# Mutations of a minibinder against a Cytophagales ASCH domain protein

The target was an ASCH domain-containing protein from Cytophagales, possibly a single domain of it.

Target sequence: MATNKNRVKKYIAESINLEDIYYESILSKTKTTTIRIGYVIFNDITTNLTFNSKPTIKAIIKKLDYSKTFRALDKNDAVNDGYESVDKLKNDLKKYYPDIEDDSPLTIITFLPL

Starting 64-residue minibinder: MLKDVMPEIEEVFSEEELDEIRRKLLEVSNKPKVRKDGKIYSFKRIGDKMYASVHDEKVEELFQ

Here is the predicted structure of the unmutated complex.
Amino acid sequence: MATNKNRVKKYIAESINLEDIYYESILSKTKTTTIRIGYVIFNDITTNLTFNSKPTIKAIIKKLDYSKTFRALDKNDAVNDGYESVDKLKNDLKKYYPDIEDDSPLTIITFLPL
Amino acid sequence: MLKDVMPEIEEVFSEEELDEIRRKLLEVSNKPKVRKDGKIYSFKRIGDKMYASVHDEKVEELFQ
């Protein structure tokens, strides 16, 4: 048992904070998703994509996908997230979430810049 | 008439259903939600465009 349901993060997000390195790929729409551990919901279908040193991008949340675990991520998920392979996506997720496990549930957030 | 900017929504809803959603967005200024096939679609008007967000309805059990 990799995760206990009582320990799974569940929260309402006000914005989506992203690394500056993704800014150009988001604008060019080569990165159309971001991935969070646990279950994330939003109170409005519009949100802000925020960065450290780049301008805020207003966006629509097109889809919230709660069906995937870390183990289940595939090539299509990686490409949509701006990675050339699942291994590279998973390696970065482990840096952001050191305690992530194969059965950790994920929220895949698909966004559309306005 | 509000433009649909999400072609996948046209595969889920008939034109009559979309016209009703457009009417609600223009007249009532609410944010209509529609449940269909185990999913929740939330709609919003921005200018002359209609946007939608979709998620699995079972997530409501996690936050309720």

The target's site comprised an exposed strand edge (I60 to L64), nonpolar side chains including Y39, I41, I45, Y66, L112 and L114, and the charges of K10, D44 and K62. All structures and effects on binding described here came from computation, not experiment. Each mutant was built on, and compared with, the best binder so far, called the incumbent.

## K to M at position 44, L to Q at position 62

Binder K44, in strand 2, formed a salt bridge with target D44, hydrogen-bonded to T46 and lay against I45. Binder L62, in helix 3, touched target Y39 and made a backbone hydrogen bond to K10. Predicted engagement of the target waned sharply. Methionine retained only packing and glutamine hardly reached its neighbors, so both mutations probably contributed.

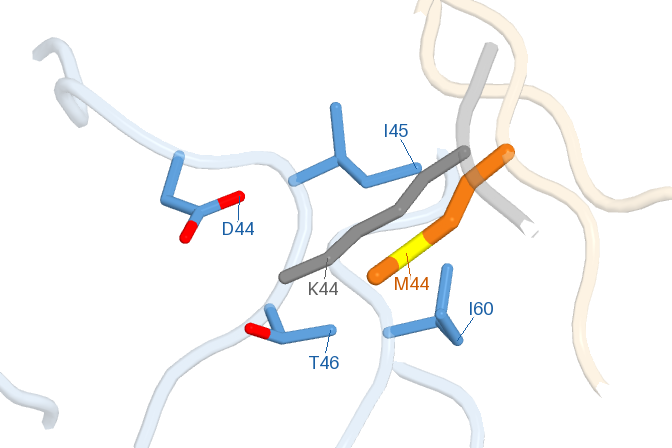
Position 44, K (gray) to M (orange), with target D44, I45 and T46 (blue). These views use one predicted model apiece and draw its polar contacts as dashes; some don't hold up in repeat predictions, and the text doesn't count them.

## E to K at position 10, K to V at position 44, H to E at position 55

Binder E10 had no stable contact, K44 paired with target D44, and H55, in strand 3, rested on target L64. The mutant behaved as a compromised binder in the model. The new lysine remained free, valine reached only target I45, and glutamate grazed L64 and Y66. The lost salt bridge and looser packing were plausible causes.

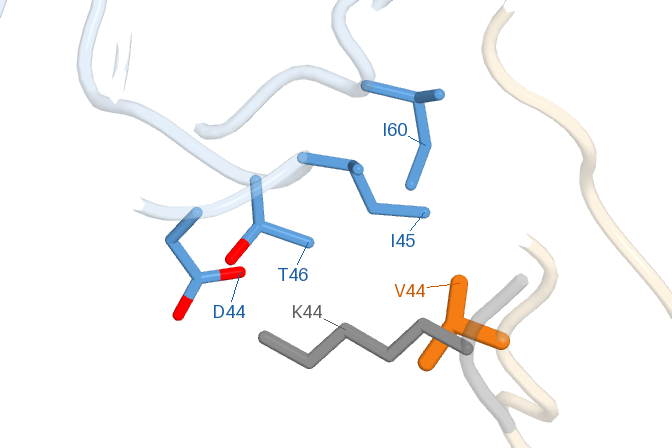
K to V at position 44, with target D44, I45 and T46.

## S to L at position 42, L to Q at position 62, F to N at position 63

Binder S42, in strand 2, skimmed target I45, while L62 touched Y39 and F63 nestled among K10, Y11, Y39 and I41. One would expect this mutant to bind more weakly than the incumbent. Leucine gained packing against target I45, apparently too little to offset the nonpolar contact surrendered by the amides in helix 3.

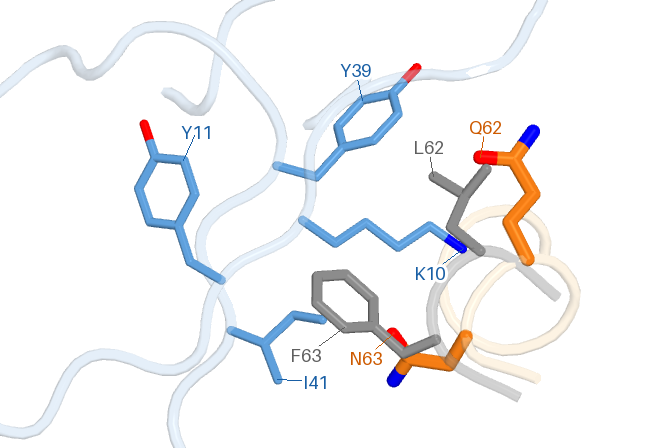
L to Q at position 62 and F to N at 63, with target K10, Y11, Y39 and I41.

## E to K at position 16, K to V at position 44, H to Y at position 55

Binder E16, in helix 2, had no lasting contact, whereas K44 held target D44 and H55 touched L64. Predicted affinity decreased greatly. No reliable pose emerged, so contacts could not explain the loss.

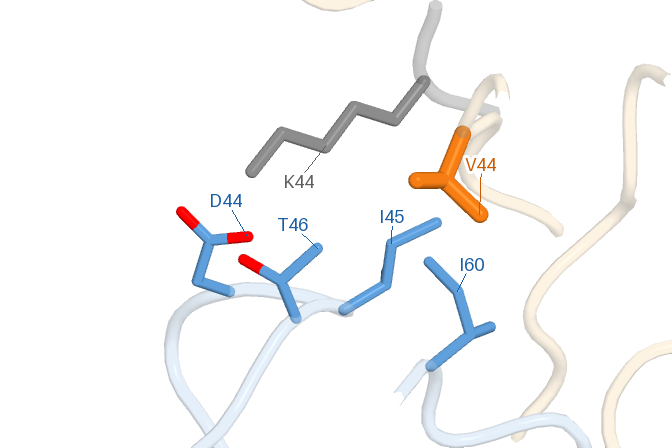
K to V at position 44, overlaid on the incumbent's pose near target D44, I45 and T46.

## Y to W at position 51, L to E at position 62

Binder Y51, in strand 3, covered target I60, L112 and L114, and L62 adjoined Y39. With these mutations, computed affinity fell. Tryptophan kept the same partners, while glutamate formed a salt bridge with target K10 but left Y39. An exposed ion pair may have been worth less than nonpolar packing here.

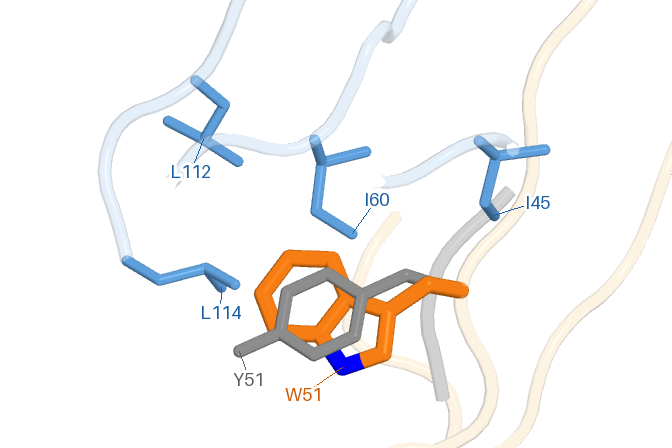
Y to W at position 51, with target I60, L112 and L114.

## M to P at position 6, L to I at position 62

Binder M6, in a loop, leaned on target K62, and binder L62 met Y39 and K10. Predicted association was favored over the incumbent, and both mutations were carried forward. Proline lost its contact, but isoleucine preserved the backbone hydrogen bond and fitted against both target K10 and Y39, while binder F63 gained V40. A better-seated helix 3 was the likely reason.

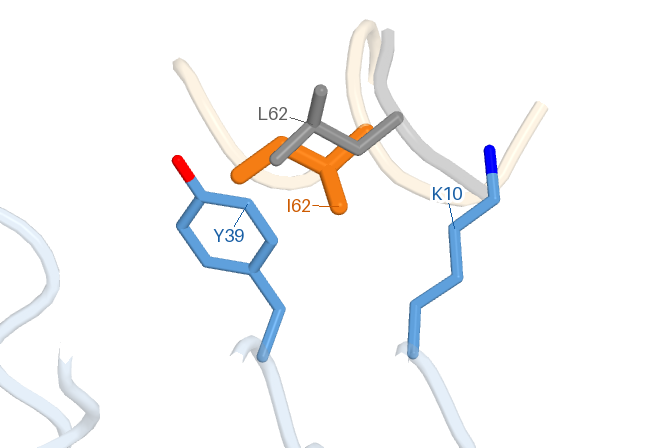
L to I at position 62, with target K10 and Y39.

## P to F at position 6, V to S at position 28, S to A at position 42

Binder loop residues P6 and V28 lacked stable contacts, and S42 only brushed target I45. Modelled engagement intensified, making this mutant the incumbent. Phenylalanine spread across target I60, K62 and L112, whereas serine and alanine added no contacts. The ring probably helped by covering nonpolar surface, although its effect was not isolated.

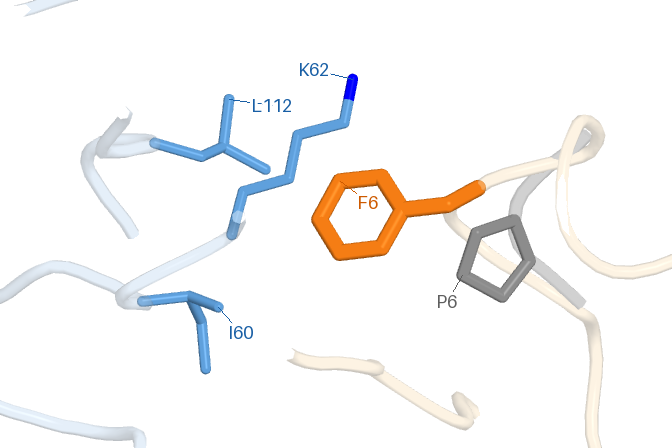
P to F at position 6, with target I60, K62 and L112.

## H to M at position 55, V to M at position 59

Binder H55 touched target L64, and V59, in helix 3, touched I41 and Y66. The mutant was predicted to behave about like the incumbent, which was retained. Target I41 passed from binder position 59 to 55, and binder F63 exchanged Y11 for Y66, suggesting that packing was merely redistributed.

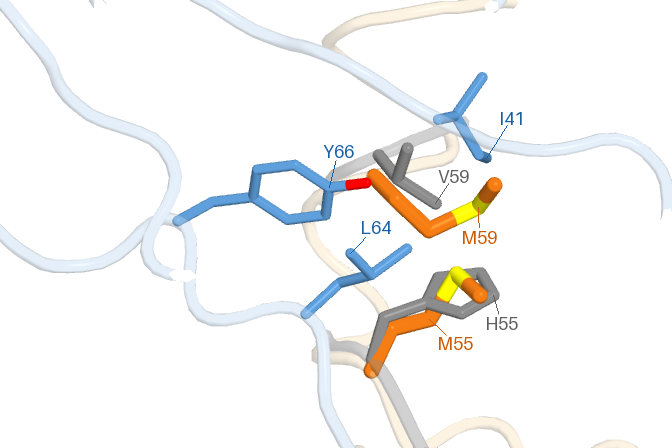
H to M at position 55 and V to M at 59, with target I41, L64 and Y66.

## E to K at position 20, V to I at position 59

Binder E20, in helix 2, had no persistent contact, and V59 sat against target I41 and Y66. One would expect tighter binding from this mutant, which became the incumbent. Lysine stayed unengaged, but isoleucine additionally reached target Y39. Its extra carbon plausibly improved the fit, although binder F63 lost V40.

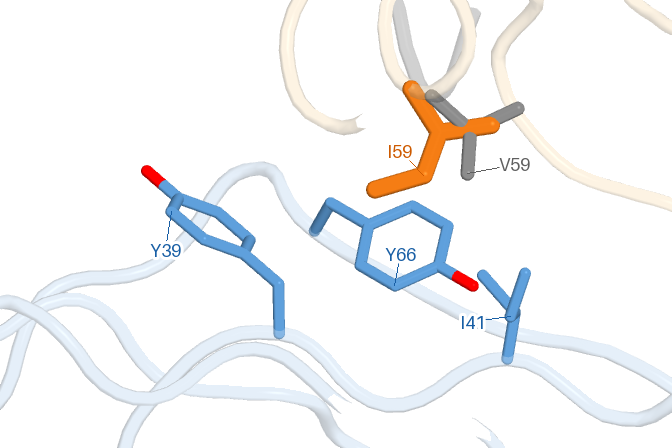
V to I at position 59, with target Y39, I41 and Y66.

## K to I at position 44, K to P at position 58

Binder K44 bonded to target D44 and T46, while binder K58, in helix 3, grazed Y66 and S67. Computed affinity decreased steeply. Isoleucine touched only target I45, and proline made no stable contact. Proline may also have disturbed the helix, since binder H55 left target Y66, F63 left Y39, and D56 approached the like-charged D65.

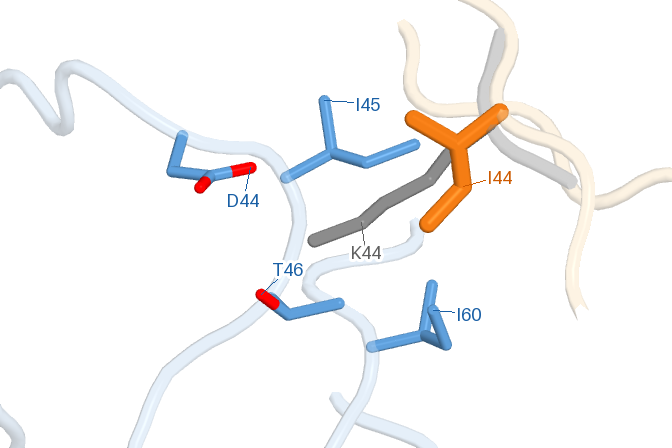
K to I at position 44, with target D44, I45 and T46.

## K to V at position 44, I to V at position 59

Binder K44 paired with target D44, and I59 spanned Y39, I41 and Y66. These mutations lowered predicted affinity. Valine at 44 could form neither of the lysine's polar bonds, and valine at 59 fell short of target Y39. Either loss could have been responsible.

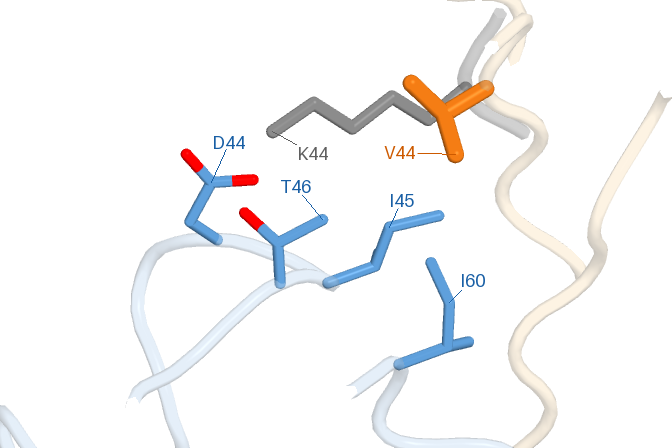
K to V at position 44, with target D44, I45 and T46.

## H to V at position 55, I to W at position 59

Binder H55 lay against target L64 and Y66, and I59 against Y39, I41 and Y66. Modelled association was strongly disfavored relative to the incumbent. Valine kept both partners, but tryptophan missed target Y39 and binder F63 lost Y11. The bulky ring may have shifted helix 3, though contacts gained nearby left the size of the drop unexplained.

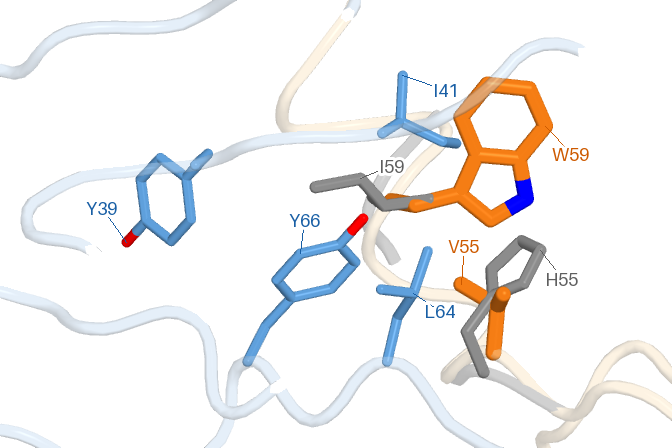
H to V at position 55 and I to W at 59, with target Y39, I41, L64 and Y66.

## F to D at position 43, Y to F at position 51, F to Y at position 63

Binder F43, in strand 2, scarcely touched target I45. Binder Y51 covered target I60 and L114, and F63 occupied the patch around Y11 and I41. Predicted engagement waned drastically. The complex could not be placed with confidence, leaving the cause unresolved.

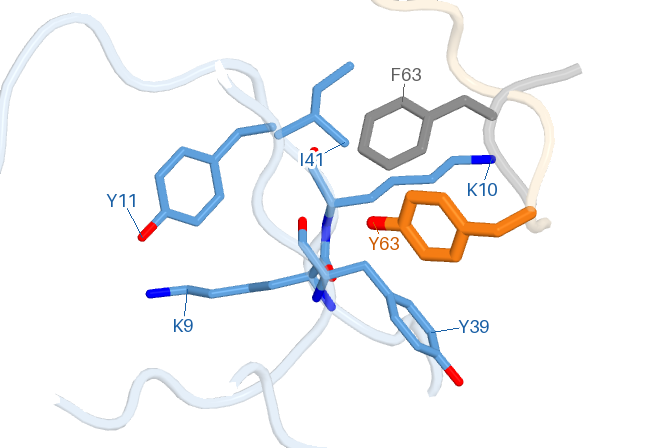
F to Y at position 63, overlaid on the incumbent's pose near target K10, Y11, Y39 and I41.

## K to Q at position 44, I to W at position 46

In strand 2, binder K44 bonded to target D44 and T46, and I46 touched L114. The mutant behaved as a severely compromised binder in the model. Glutamine hydrogen-bonded to target D44 but lost T46, while tryptophan added contacts with target T46 and K58. Extra bulk and a neutral hydrogen bond apparently could not replace the charge pair.

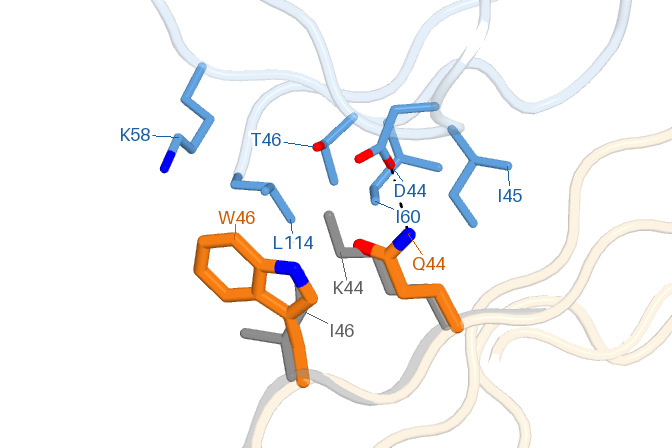
K to Q at position 44 and I to W at 46, with target D44, T46, K58 and L114.

## A to Y at position 42, F to Y at position 63

Binder A42 lightly touched target I45, and F63 contacted K10, Y11, Y39 and I41. One would expect much weaker binding from this mutant. Tyrosine at 42 settled against target I45, but tyrosine at 63 retained only I41, and binder D56 neared the like-charged target D65. The added hydroxyl at 63 probably suited its nonpolar patch poorly.

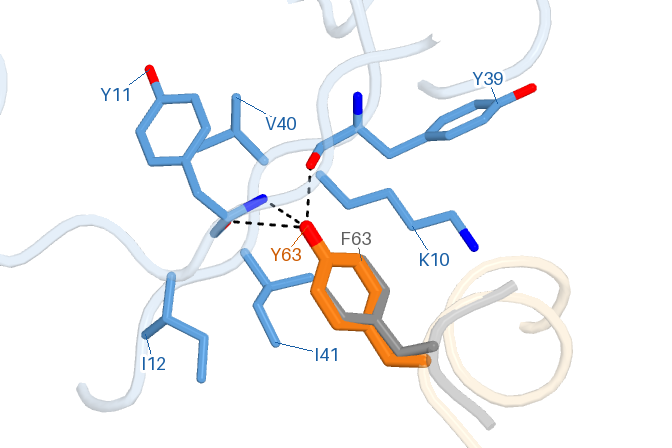
F to Y at position 63, with target K10, Y11, Y39 and I41.

## E to R at position 8, I to Y at position 46

Binder E8, in helix 1, formed a salt bridge with target K62, and I46 adjoined L114. Predicted affinity decreased substantially. Tyrosine added target K58, but arginine found no partner, and binder F6 slipped off target I60 and L112. Reversing the charge beside target K62 may have unsettled the neighboring loop.

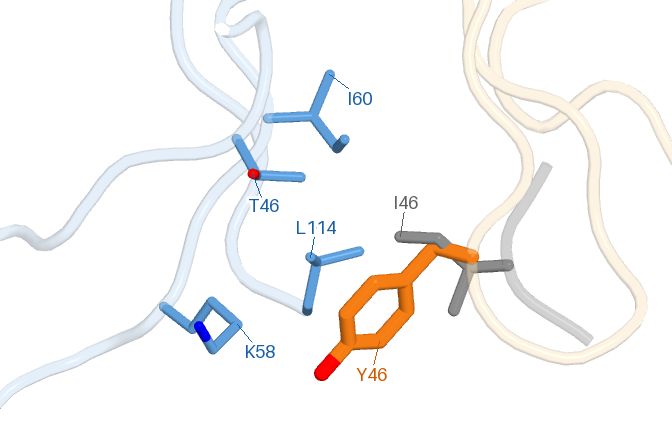
I to Y at position 46, with target K58 and L114.

## K to V at position 44, I to V at position 59, I to L at position 62

Binder K44 held target D44, I59 spanned Y39, I41 and Y66, and I62 met K10 and Y39. Together, these mutations made computed affinity fall sharply. The salt bridge vanished, and valine at 59 kept only target Y66. The drop exceeded that from the two valines alone, implying that isoleucine suited position 62 better here, although leucine kept the same partners.

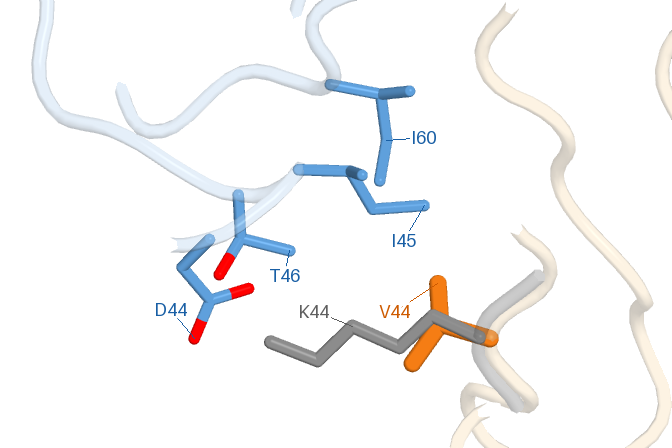
K to V at position 44, with target D44, I45 and T46.

## E to G at position 8, K to S at position 44

Binder E8 and K44 formed salt bridges with target K62 and D44, respectively. Predicted association was heavily disfavored relative to the incumbent. Glycine made no stable contact, serine touched only target I45, and binder F6 and H55 left L112 and Y66, respectively. Losing both ion pairs probably loosened the interface.

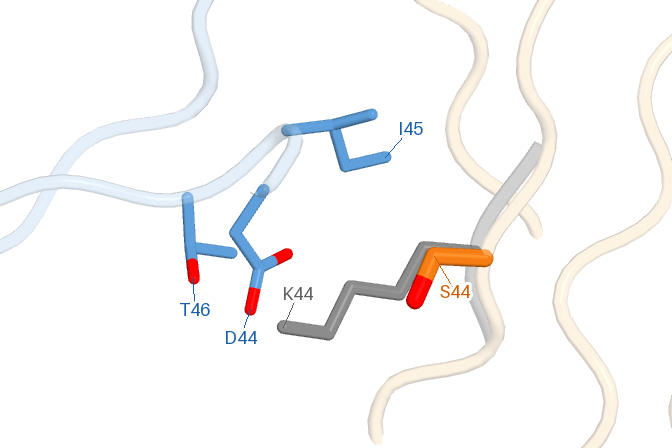
K to S at position 44, with target D44, I45 and T46.

## The final design and what the predictions favor

The best design carried six mutations from the start: M to F at position 6, E to K at 20, V to S at 28, S to A at 42, V to I at 59 and L to I at 62. Its interface was modelled confidently, and its predicted binding far surpassed that of the starting design.

Final sequence: MLKDVFPEIEEVFSEEELDKIRRKLLESSNKPKVRKDGKIYAFKRIGDKMYASVHDEKIEEIFQ

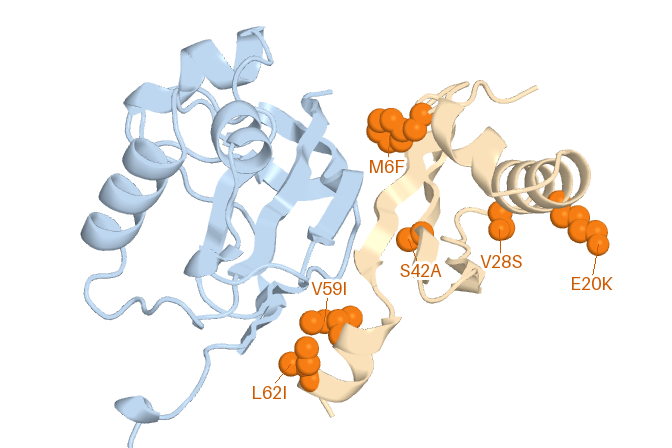
The final complex, with the target pale blue, the binder pale orange and the mutated side chains as orange spheres.

The favored binder paired strand 3 with the target's strand edge, through hydrogen bonds from S53 and V54 to the backbone of target I61, K62 and L64. Around this, the predictions favored complementary charges: binder E8 opposite target K62, and binder K44 opposite D44, alongside the unvaried K31. Every mutant lacking K44 fared worse, although each also carried other mutations.

Nonpolar contacts completed the interface. The predictions favored binder F6 and Y51 over the target surface formed by I60, L112 and L114, with H55 against L64 and Y66. In helix 3, they favored isoleucine at 59 and 62 and phenylalanine at 63, facing target Y39, I41 and their neighbors. Substitutions to avoid, judged from combined mutants, were those removing the charge at 8 or 44, polar side chains at 62 or 63 (even tyrosine at 63), large rings at 46 or 59, and proline at 58.